# Redesigning an antibody Fv against Ribonuclease TUDOR 1

The target is a TNase-like domain of Ribonuclease TUDOR 1 from Arabidopsis thaliana.

Target sequence: QWLKGRVKAVTSGDCLVITALSHNRAGPPPEKTITFSSLMAPKMARRGGIDEPFAWESKEFLRKLCIGKEVAFKVDYKVEAIAGREFGSVFLGNENLAKLVVKTGWAKVREPGQQNQDKVSPYIKELLQLEELAKQEGYGRWSK

Starting Fv: VH: QVQLQESGPGLVKPSQTLSLTCSFSGFSISTPGLAYGWIRQPSGKGLEWLAYIEYNGKKYYNPSLKSRLTISKDTSKNQVSLKITSVTAADTAVYFCARVIFDAFNYWGQGTLVTVSS VL: DIQMTQSTSSLSASVGDRVTITCRASQRITIGLAWYQQKPGKAVKLLIYYIFNLHSGVPSRFSGSGSGTDYTLTISSLQQEDFATYFCQQSYSLPWTFGQGTKLEIK

Structure prediction before any mutation:
Amino acid sequence: QWLKGRVKAVTSGDCLVITALSHNRAGPPPEKTITFSSLMAPKMARRGGIDEPFAWESKEFLRKLCIGKEVAFKVDYKVEAIAGREFGSVFLGNENLAKLVVKTGWAKVREPGQQNQDKVSPYIKELLQLEELAKQEGYGRWSK
Amino acid sequence: QVQLQESGPGLVKPSQTLSLTCSFSGFSISTPGLAYGWIRQPSGKGLEWLAYIEYNGKKYYNPSLKSRLTISKDTSKNQVSLKITSVTAADTAVYFCARVIFDAFNYWGQGTLVTVSS
Amino acid sequence: DIQMTQSTSSLSASVGDRVTITCRASQRITIGLAWYQQKPGKAVKLLIYYIFNLHSGVPSRFSGSGSGTDYTLTISSLQQEDFATYFCQQSYSLPWTFGQGTKLEIK
Repeated sequence: QWLKGRVKAVTSGDCLVITALSHNRAGPPPEKTITFSSLMAPKMARRGGIDEPFAWESKEFLRKLCIGKEVAFKVDYKVEAIAGREFGSVFLGNENLAKLVVKTGWAKVREPGQQNQDKVSPYIKELLQLEELAKQEGYGRWSK
Repeated sequence: QVQLQESGPGLVKPSQTLSLTCSFSGFSISTPGLAYGWIRQPSGKGLEWLAYIEYNGKKYYNPSLKSRLTISKDTSKNQVSLKITSVTAADTAVYFCARVIFDAFNYWGQGTLVTVSS
Repeated sequence: DIQMTQSTSSLSASVGDRVTITCRASQRITIGLAWYQQKPGKAVKLLIYYIFNLHSGVPSRFSGSGSGTDYTLTISSLQQEDFATYFCQQSYSLPWTFGQGTKLEIK
């Protein structure tokens, strides 16, 4: 079920807050927080903590690409163990945002474990190839 | 280090086929996620994209040159080639090969001049 | 086809100047916008990709900006080695197209 929305916020290099497109004036539109399936961006610290290396750069890359823009998205799976967090695929036009983040070196690809074979991006094969390219070329978090 | 070098005939007569080869070093042209393109520049003029070929062999051509173009790669030689059939004086240009990543040409060859003249 | 227009064909400036070069697309593009530097006898050099991102080895005095149809390349403090021709390029749709170029000349 592909839905459309507008990127309201970018919370990390792998996580967006997307609002529904609305035509009425009743209250704020519904929001959905989507984390990119099979990706792990460097983590932004919680209050009082320290960001992982490259966390700001990863977040800023994604924010400049898509903040305020209309995207198409689909929830791929939920993880109940972390409060039912929704993982999905997000496109800006024809651009798969997860692929862009991985190939520029701003997120790792998380392969599923044996018990989580169904909790994987539909694009996992290409994402793994792009991660390897980013490592080989030394992009983003793979620099030095 | 990544290096690209064009090789071409220098001079081609009108109506003949122009053949160009780009040799790559410092990486394999089979690396997933990469592509390779050809761009030309007539003297004192702008750049014109001609074609590109992806690591997996998928090809894309500038429709303005219709079916005169053929791009190919030879992974055993680490080379990409371009042919242009039925050349005219309008095909006189410096020809560049380049590597594609980030939907841009991140490394270019030095260019090779091809003159179409009788 | 998307036409990329660089309205200024040549631009005179002095070392130390802040220089802005502009590029307009004939229709909206999303992120596929790059900037290149060309000097006679040298390989063309990628400066900026995806509108804002500095390619490896490019000095931090270069920056890119823009959205929709209007894009700019900025050199914050011009150096002697920056005198060259600059091209924009869109990769939003095939055929990929370049602007006509802006030649940056010493004043």

The site is mostly helical. It combines nonpolar side chains (Phe61, Leu65, Leu100, Leu133) with charged ones (Lys64, Lys103, Glu137), while loops contribute Leu92, Glu95 and Tyr139. Binder residues are marked heavy or light, and unmarked residues belong to the target. Numbering runs sequentially along each chain.

All structures and outcomes here are computed, and none is measured in the lab. Each design is compared with its parent, the best design so far.

## 1. Heavy Asn56Asp + light Ile31Val

Heavy Asn56 in CDR-H2 has no stable target contact, while light Ile31 in CDR-L1 rests against Leu65, Glu95 and Leu100. Carrying both replacements, the Fv is predicted to bind like the parent, which stays. The shorter valine gives up Leu100, and the aspartate finds no partner.

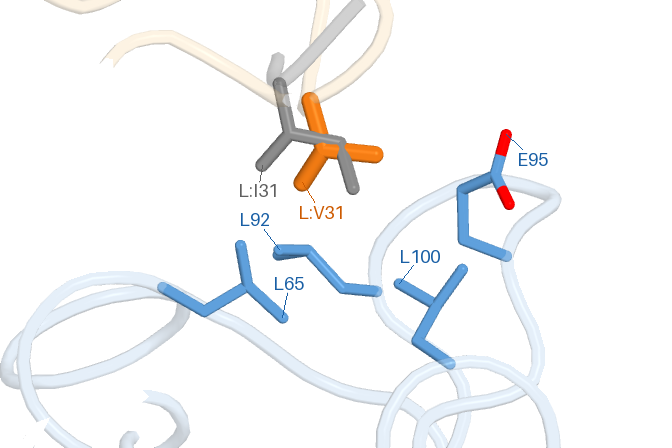
Light Ile31Val near Leu65, Leu92, Glu95 and Leu100, with the old side chain gray, the new one orange and target residues blue. Each close-up shows one of several predicted models, with close polar atoms joined by dashes; the discussion ignores those that don't recur across predictions.

## 2. Light Ile31Val

The same isoleucine is now shortened on its own. This variant behaves in the model as a binder equivalent to the parent and is not kept. Valine retains Leu65 and Glu95, so the reach to Leu100 appears dispensable.

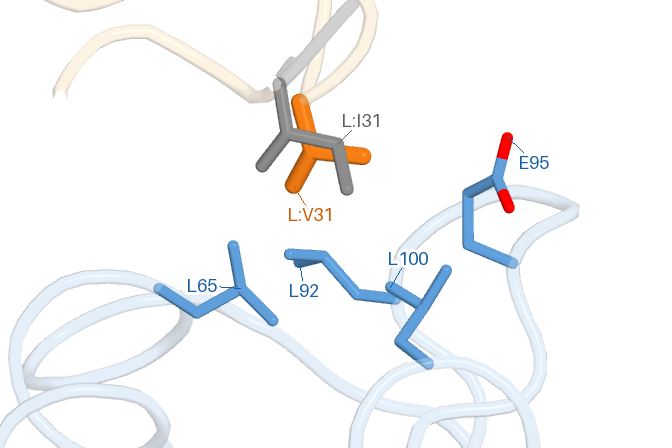
Light Ile31Val beside Leu65, Leu92, Glu95 and Leu100.

## 3. Light Phe52Gln + light Asn53Met

In CDR-L2, light Phe52 lies against Lys64 and light Asn53 against Phe61. Basically, the pair leaves predicted binding where it is, and the parent stays. Glutamine hydrogen-bonds to the Lys64 backbone, and methionine touches Phe61 and Lys64. Light Tyr50 loses its Lys103 hydrogen bond and Thr104 contact, perhaps offsetting those gains.

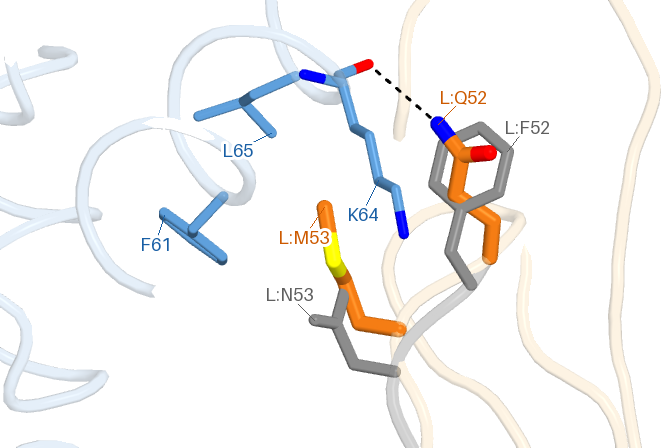
Light Phe52Gln + light Asn53Met with Phe61, Lys64 and Leu65.

## 4. Heavy Asp103Glu + light Ile31Trp

Heavy Asp103 in CDR-H3 sits near the likewise negative Glu95, which light Ile31 also touches. With these replacements, the Fv is predicted to bind far worse than the parent. No reliable pose emerges. The bulky tryptophan may not fit, but this design cannot separate the two changes.

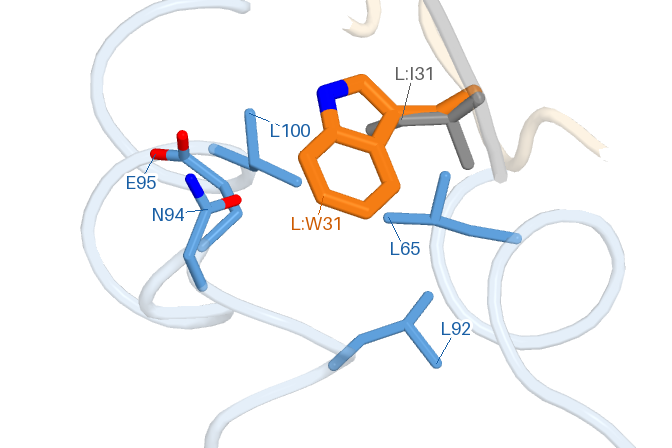
Light Ile31Trp with Leu65, Leu92, Asn94, Glu95 and Leu100.

## 5. Light Tyr50Asp + light Phe52Ile

Light Tyr50 in CDR-L2 touches Phe61, Leu100, Lys103 and Thr104 and hydrogen-bonds to Lys103, while light Phe52 meets Lys64. The variant is modelled as a severely compromised binder. Its placement is uncertain, but removing two rings and putting a charge by a nonpolar patch could explain the loss.

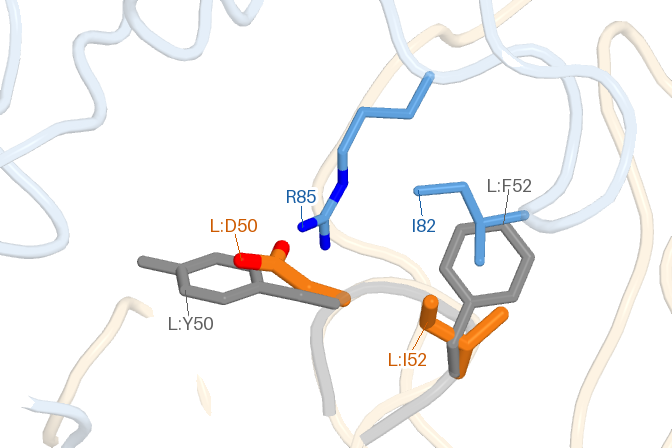
Light Tyr50Asp + light Phe52Ile with Ile82 and Arg85, the parent overlaid on the new pose.

## 6. Heavy Arg99Asp

Heavy Arg99 in CDR-H3 forms a salt bridge with Glu137. Reversing its charge pushes predicted binding sharply downward. The model cannot place the Fv reliably, plausibly because attraction to Glu137 becomes repulsion.

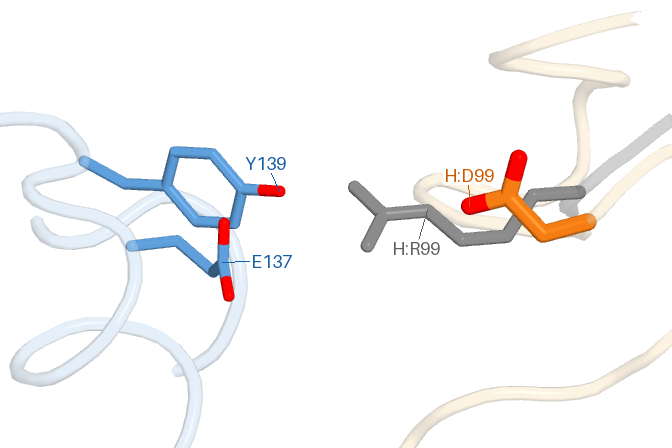
Heavy Arg99Asp with Glu137 and Tyr139.

## 7. Heavy Asp103Arg + light Tyr50Phe

Heavy Asp103 faces Glu95, and light Tyr50 hydrogen-bonds to Lys103 amid broad packing. Carrying this pair, the Fv is expected to bind slightly worse than the parent. Arginine forms a salt bridge with Glu95, but phenylalanine keeps only Leu100. The reduced packing may outweigh the new charge pair.

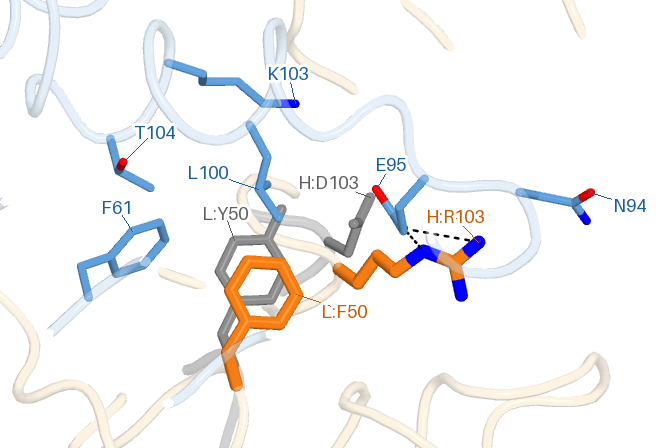
Heavy Asp103Arg + light Tyr50Phe with Phe61, Glu95, Leu100, Lys103 and Thr104.

## 8. Heavy Asp103Arg

Only the aspartate facing Glu95 changes here. The variant behaves computationally as the parent's equal and is not kept. The salt bridge forms again, but light Tyr50 loses its Lys103 hydrogen bond and Thr104 contact, possibly cancelling the benefit. The comparison points to light Tyr50Phe for the small loss in design 7.

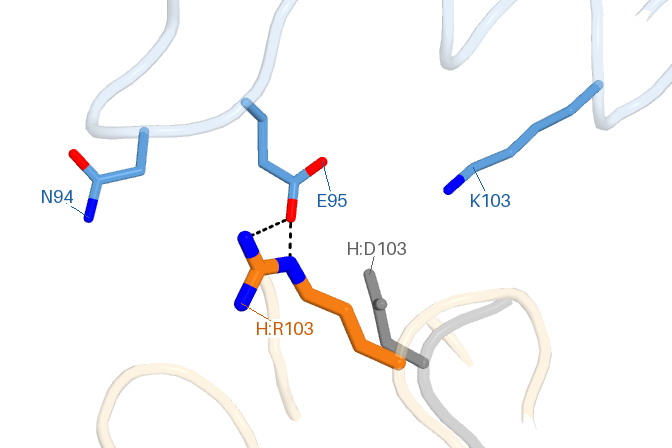
Heavy Asp103Arg with Asn94, Glu95 and Lys103.

## 9. Heavy Leu34Asn

Heavy Leu34 in CDR-H1 nestles against Leu133. The replacement drives predicted binding far downward. No dependable pose remains to inspect, but a polar amide probably substitutes poorly in this leucine-to-leucine contact.

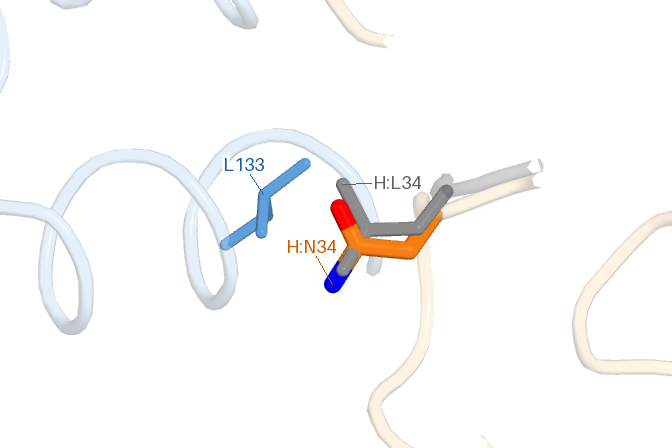
Heavy Leu34Asn with Leu133.

## 10. Heavy Asp103Glu + light Ile31Leu

Both original residues neighbor Glu95, and the isoleucine also touches Leu65 and Leu100. With this pair, the Fv is predicted to bind like the parent, which stays. Glutamate preserves the like-charge pairing, and leucine trades Leu100 for Leu92. Since glutamate is tolerated here, tryptophan is the likelier cause of the loss in design 4.

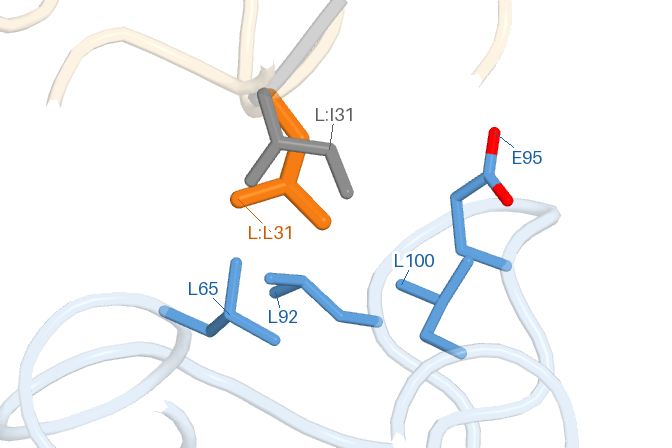
Light Ile31Leu with Leu65, Leu92, Glu95 and Leu100.

## 11. Heavy Asp103Asn + light Ile31Val

The aspartate near Glu95 becomes neutral, and the isoleucine on Leu65, Glu95 and Leu100 shrinks. The variant is modelled as an improved binder and becomes the parent. Asparagine hydrogen-bonds to Glu95, while valine again releases Leu100. Valine alone makes no difference in design 2, so the gain likely comes from exchanging repulsion for a hydrogen bond without disturbing other contacts.

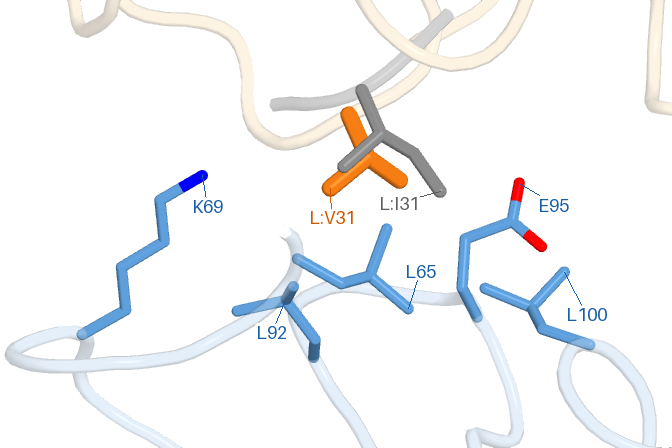
Light Ile31Val with Leu65, Lys69, Leu92, Glu95 and Leu100.

## 12. Light Thr30Met

Light Thr30 in CDR-L1 touches Leu92. Essentially, the replacement moves predicted binding nowhere and is dropped. Methionine also reaches Gly93, but extra contact with this loop seems to add little.

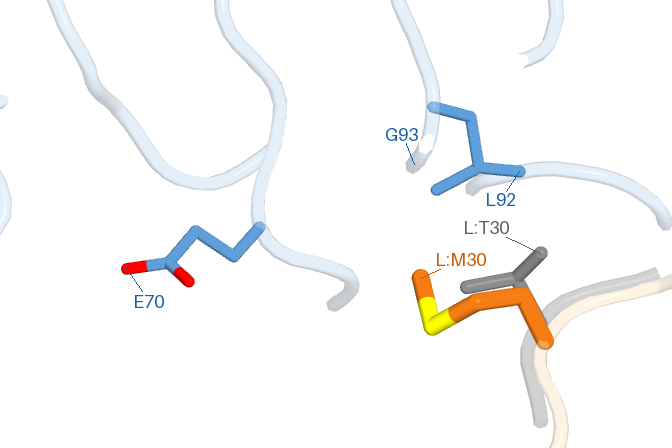
Light Thr30Met with Glu70, Leu92 and Gly93.

## 13. Heavy Asn103Lys + light Val31Ile

Heavy Asn103 hydrogen-bonds to Glu95, and light Val31 contacts Leu65 and Glu95. Carrying both replacements, the Fv is expected to bind like the parent, which stays. Lysine forms a salt bridge with Glu95, and isoleucine regains Leu100. Lysine thus seems a workable alternative to asparagine, perhaps because, unlike arginine, it leaves the light Tyr50 contacts intact.

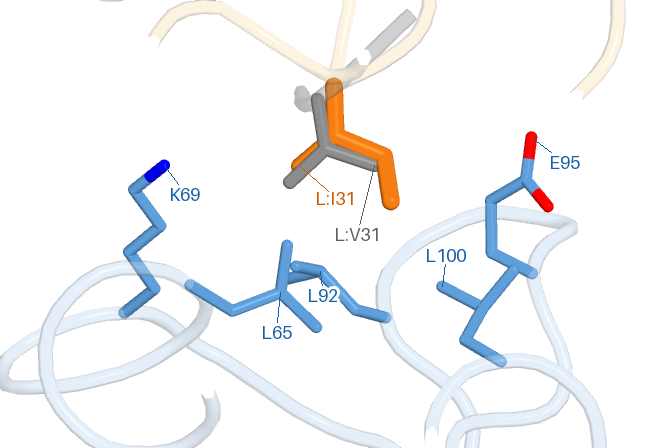
Light Val31Ile with Leu65, Lys69, Leu92, Glu95 and Leu100.

## 14. Heavy Pro32Gln + light Asn53Leu

Heavy Pro32 in CDR-H1 rests on Gln129, and light Asn53 on Phe61. The variant behaves in the model as a greatly compromised binder. Its pose is unresolved. Losing proline may loosen the loop, although neither replacement is tested alone.

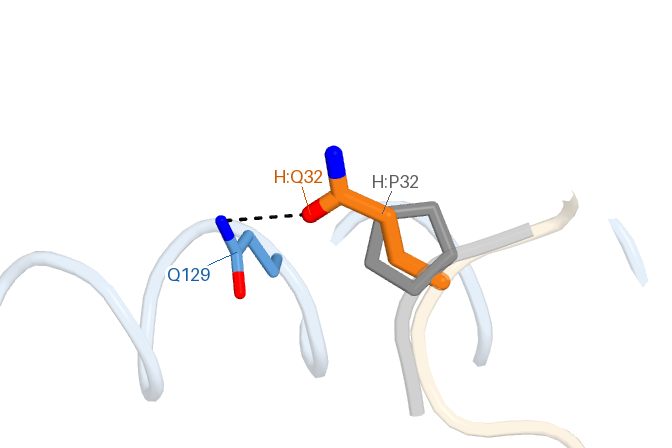
Heavy Pro32Gln with Gln129.

## 15. Heavy Tyr55Ala

Heavy Tyr55 in CDR-H2 only grazes Gln129. Removing its ring leaves predicted binding about level, and the parent stays. Alanine makes no lasting contact, suggesting that this position is peripheral.

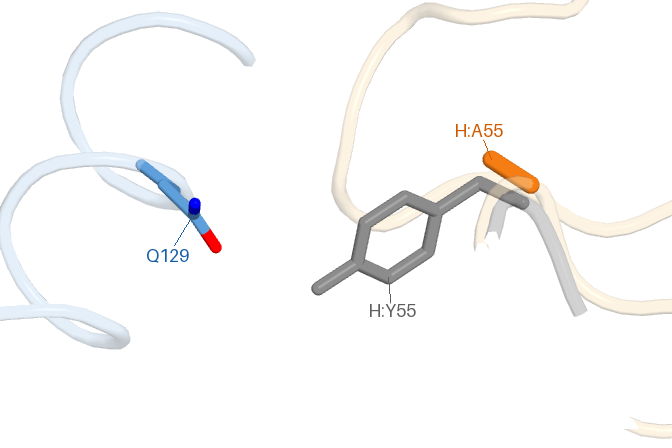
Heavy Tyr55Ala with Gln129.

## 16. Heavy Lys59Glu

Heavy Lys59 in CDR-H2 has no consistent target partner. With its charge reversed, the Fv is predicted to bind like the parent, which stays. Glutamate also finds no partner, which probably explains the indifference.

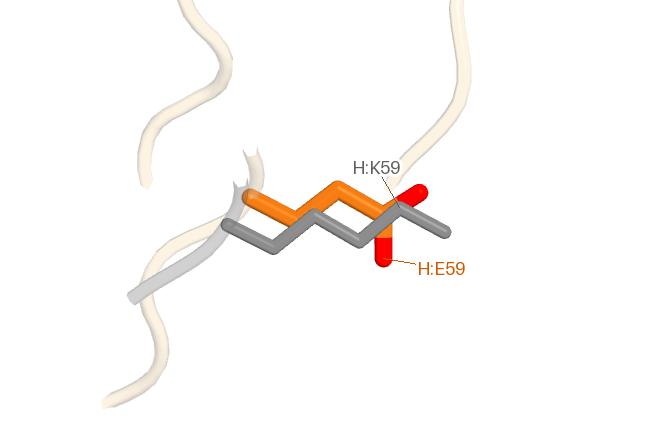
Heavy Lys59Glu, with no target residue near enough to draw.

## 17. Heavy Ala35Ser + light Asn53Val

Heavy Ala35 in CDR-H1 makes no stable target contact, while light Asn53 touches Phe61. The variant is modelled as a slightly improved binder and becomes the parent. Serine stays off the target, valine keeps Phe61, and light Phe52 now reaches that ring too. Closer nonpolar packing may help, but the credit cannot be divided between the replacements.

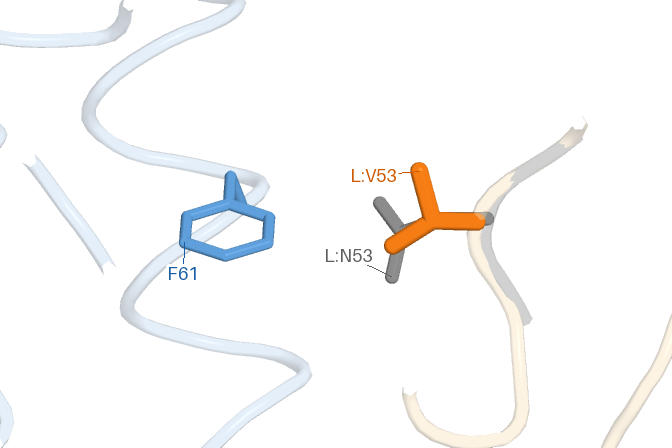
Light Asn53Val with Phe61.

## 18. Light Phe52Gln + light Tyr92Gln

Light Phe52 now covers Phe61, Lys64 and Leu65, and light Tyr92 in CDR-L3 hydrogen-bonds through its backbone to Asn94. Together, the replacements push predicted binding downward. Light Gln52 keeps only Lys64, and light Gln92 loses hold of the target. Either loss could be responsible.

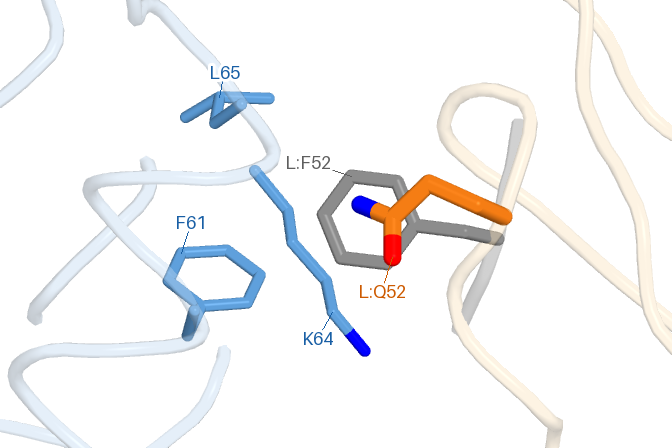
Light Phe52Gln with Phe61, Lys64 and Leu65.

## 19. Light Ser91Gly

Light Ser91 in CDR-L3 has no persistent target contact. Carrying glycine there, the Fv is predicted to bind better than the parent, and the replacement is kept. Glycine makes no contact either, although heavy Ile101 gains packing against Lys103. Direct contacts do not explain the gain, which may reflect neighboring loops settling differently.

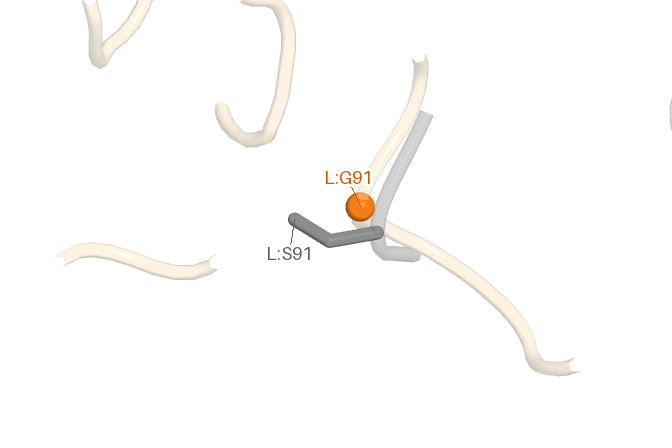
Light Ser91Gly, with no target residue near enough to draw.

## What the target wants

Design 19 is the overall best, with predicted binding far better than the start. It carries heavy Ala35Ser + heavy Asp103Asn + light Ile31Val + light Asn53Val + light Ser91Gly.

Final Fv: VH: QVQLQESGPGLVKPSQTLSLTCSFSGFSISTPGLSYGWIRQPSGKGLEWLAYIEYNGKKYYNPSLKSRLTISKDTSKNQVSLKITSVTAADTAVYFCARVIFNAFNYWGQGTLVTVSS VL: DIQMTQSTSSLSASVGDRVTITCRASQRITVGLAWYQQKPGKAVKLLIYYIFVLHSGVPSRFSGSGSGTDYTLTISSLQQEDFATYFCQQGYSLPWTFGQGTKLEIK

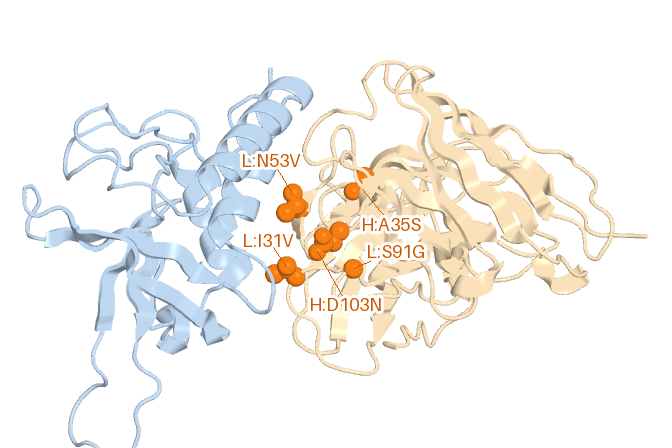
The final complex, with the target pale blue, the binder pale orange and side chains that differ from the start as orange spheres.

On the heavy chain, the predictions favor positive Arg99 opposite the target's Glu137, and nonpolar heavy Leu34 against Leu133. Glu95 is best met by asparagine or lysine at heavy position 103, where arginine brings no gain over an acid. Heavy Ile101 and heavy Phe102 pack around Lys103 and Tyr139, though neither is varied. Heavy Pro32 on Gln129 seems worth preserving.

On the light chain, the predictions favor aromatic light Tyr50 across Phe61, Leu100 and Thr104, and a modest aliphatic side chain at light position 31 against Leu65. More tentatively, they favor light Phe52 and light Val53 around Phe61. Light Gly91 appears to help indirectly.

They argue against an acid at heavy position 99 or a polar amide at heavy position 34. On the weaker evidence of paired replacements, they also disfavor aspartate at light position 50 and tryptophan at light position 31.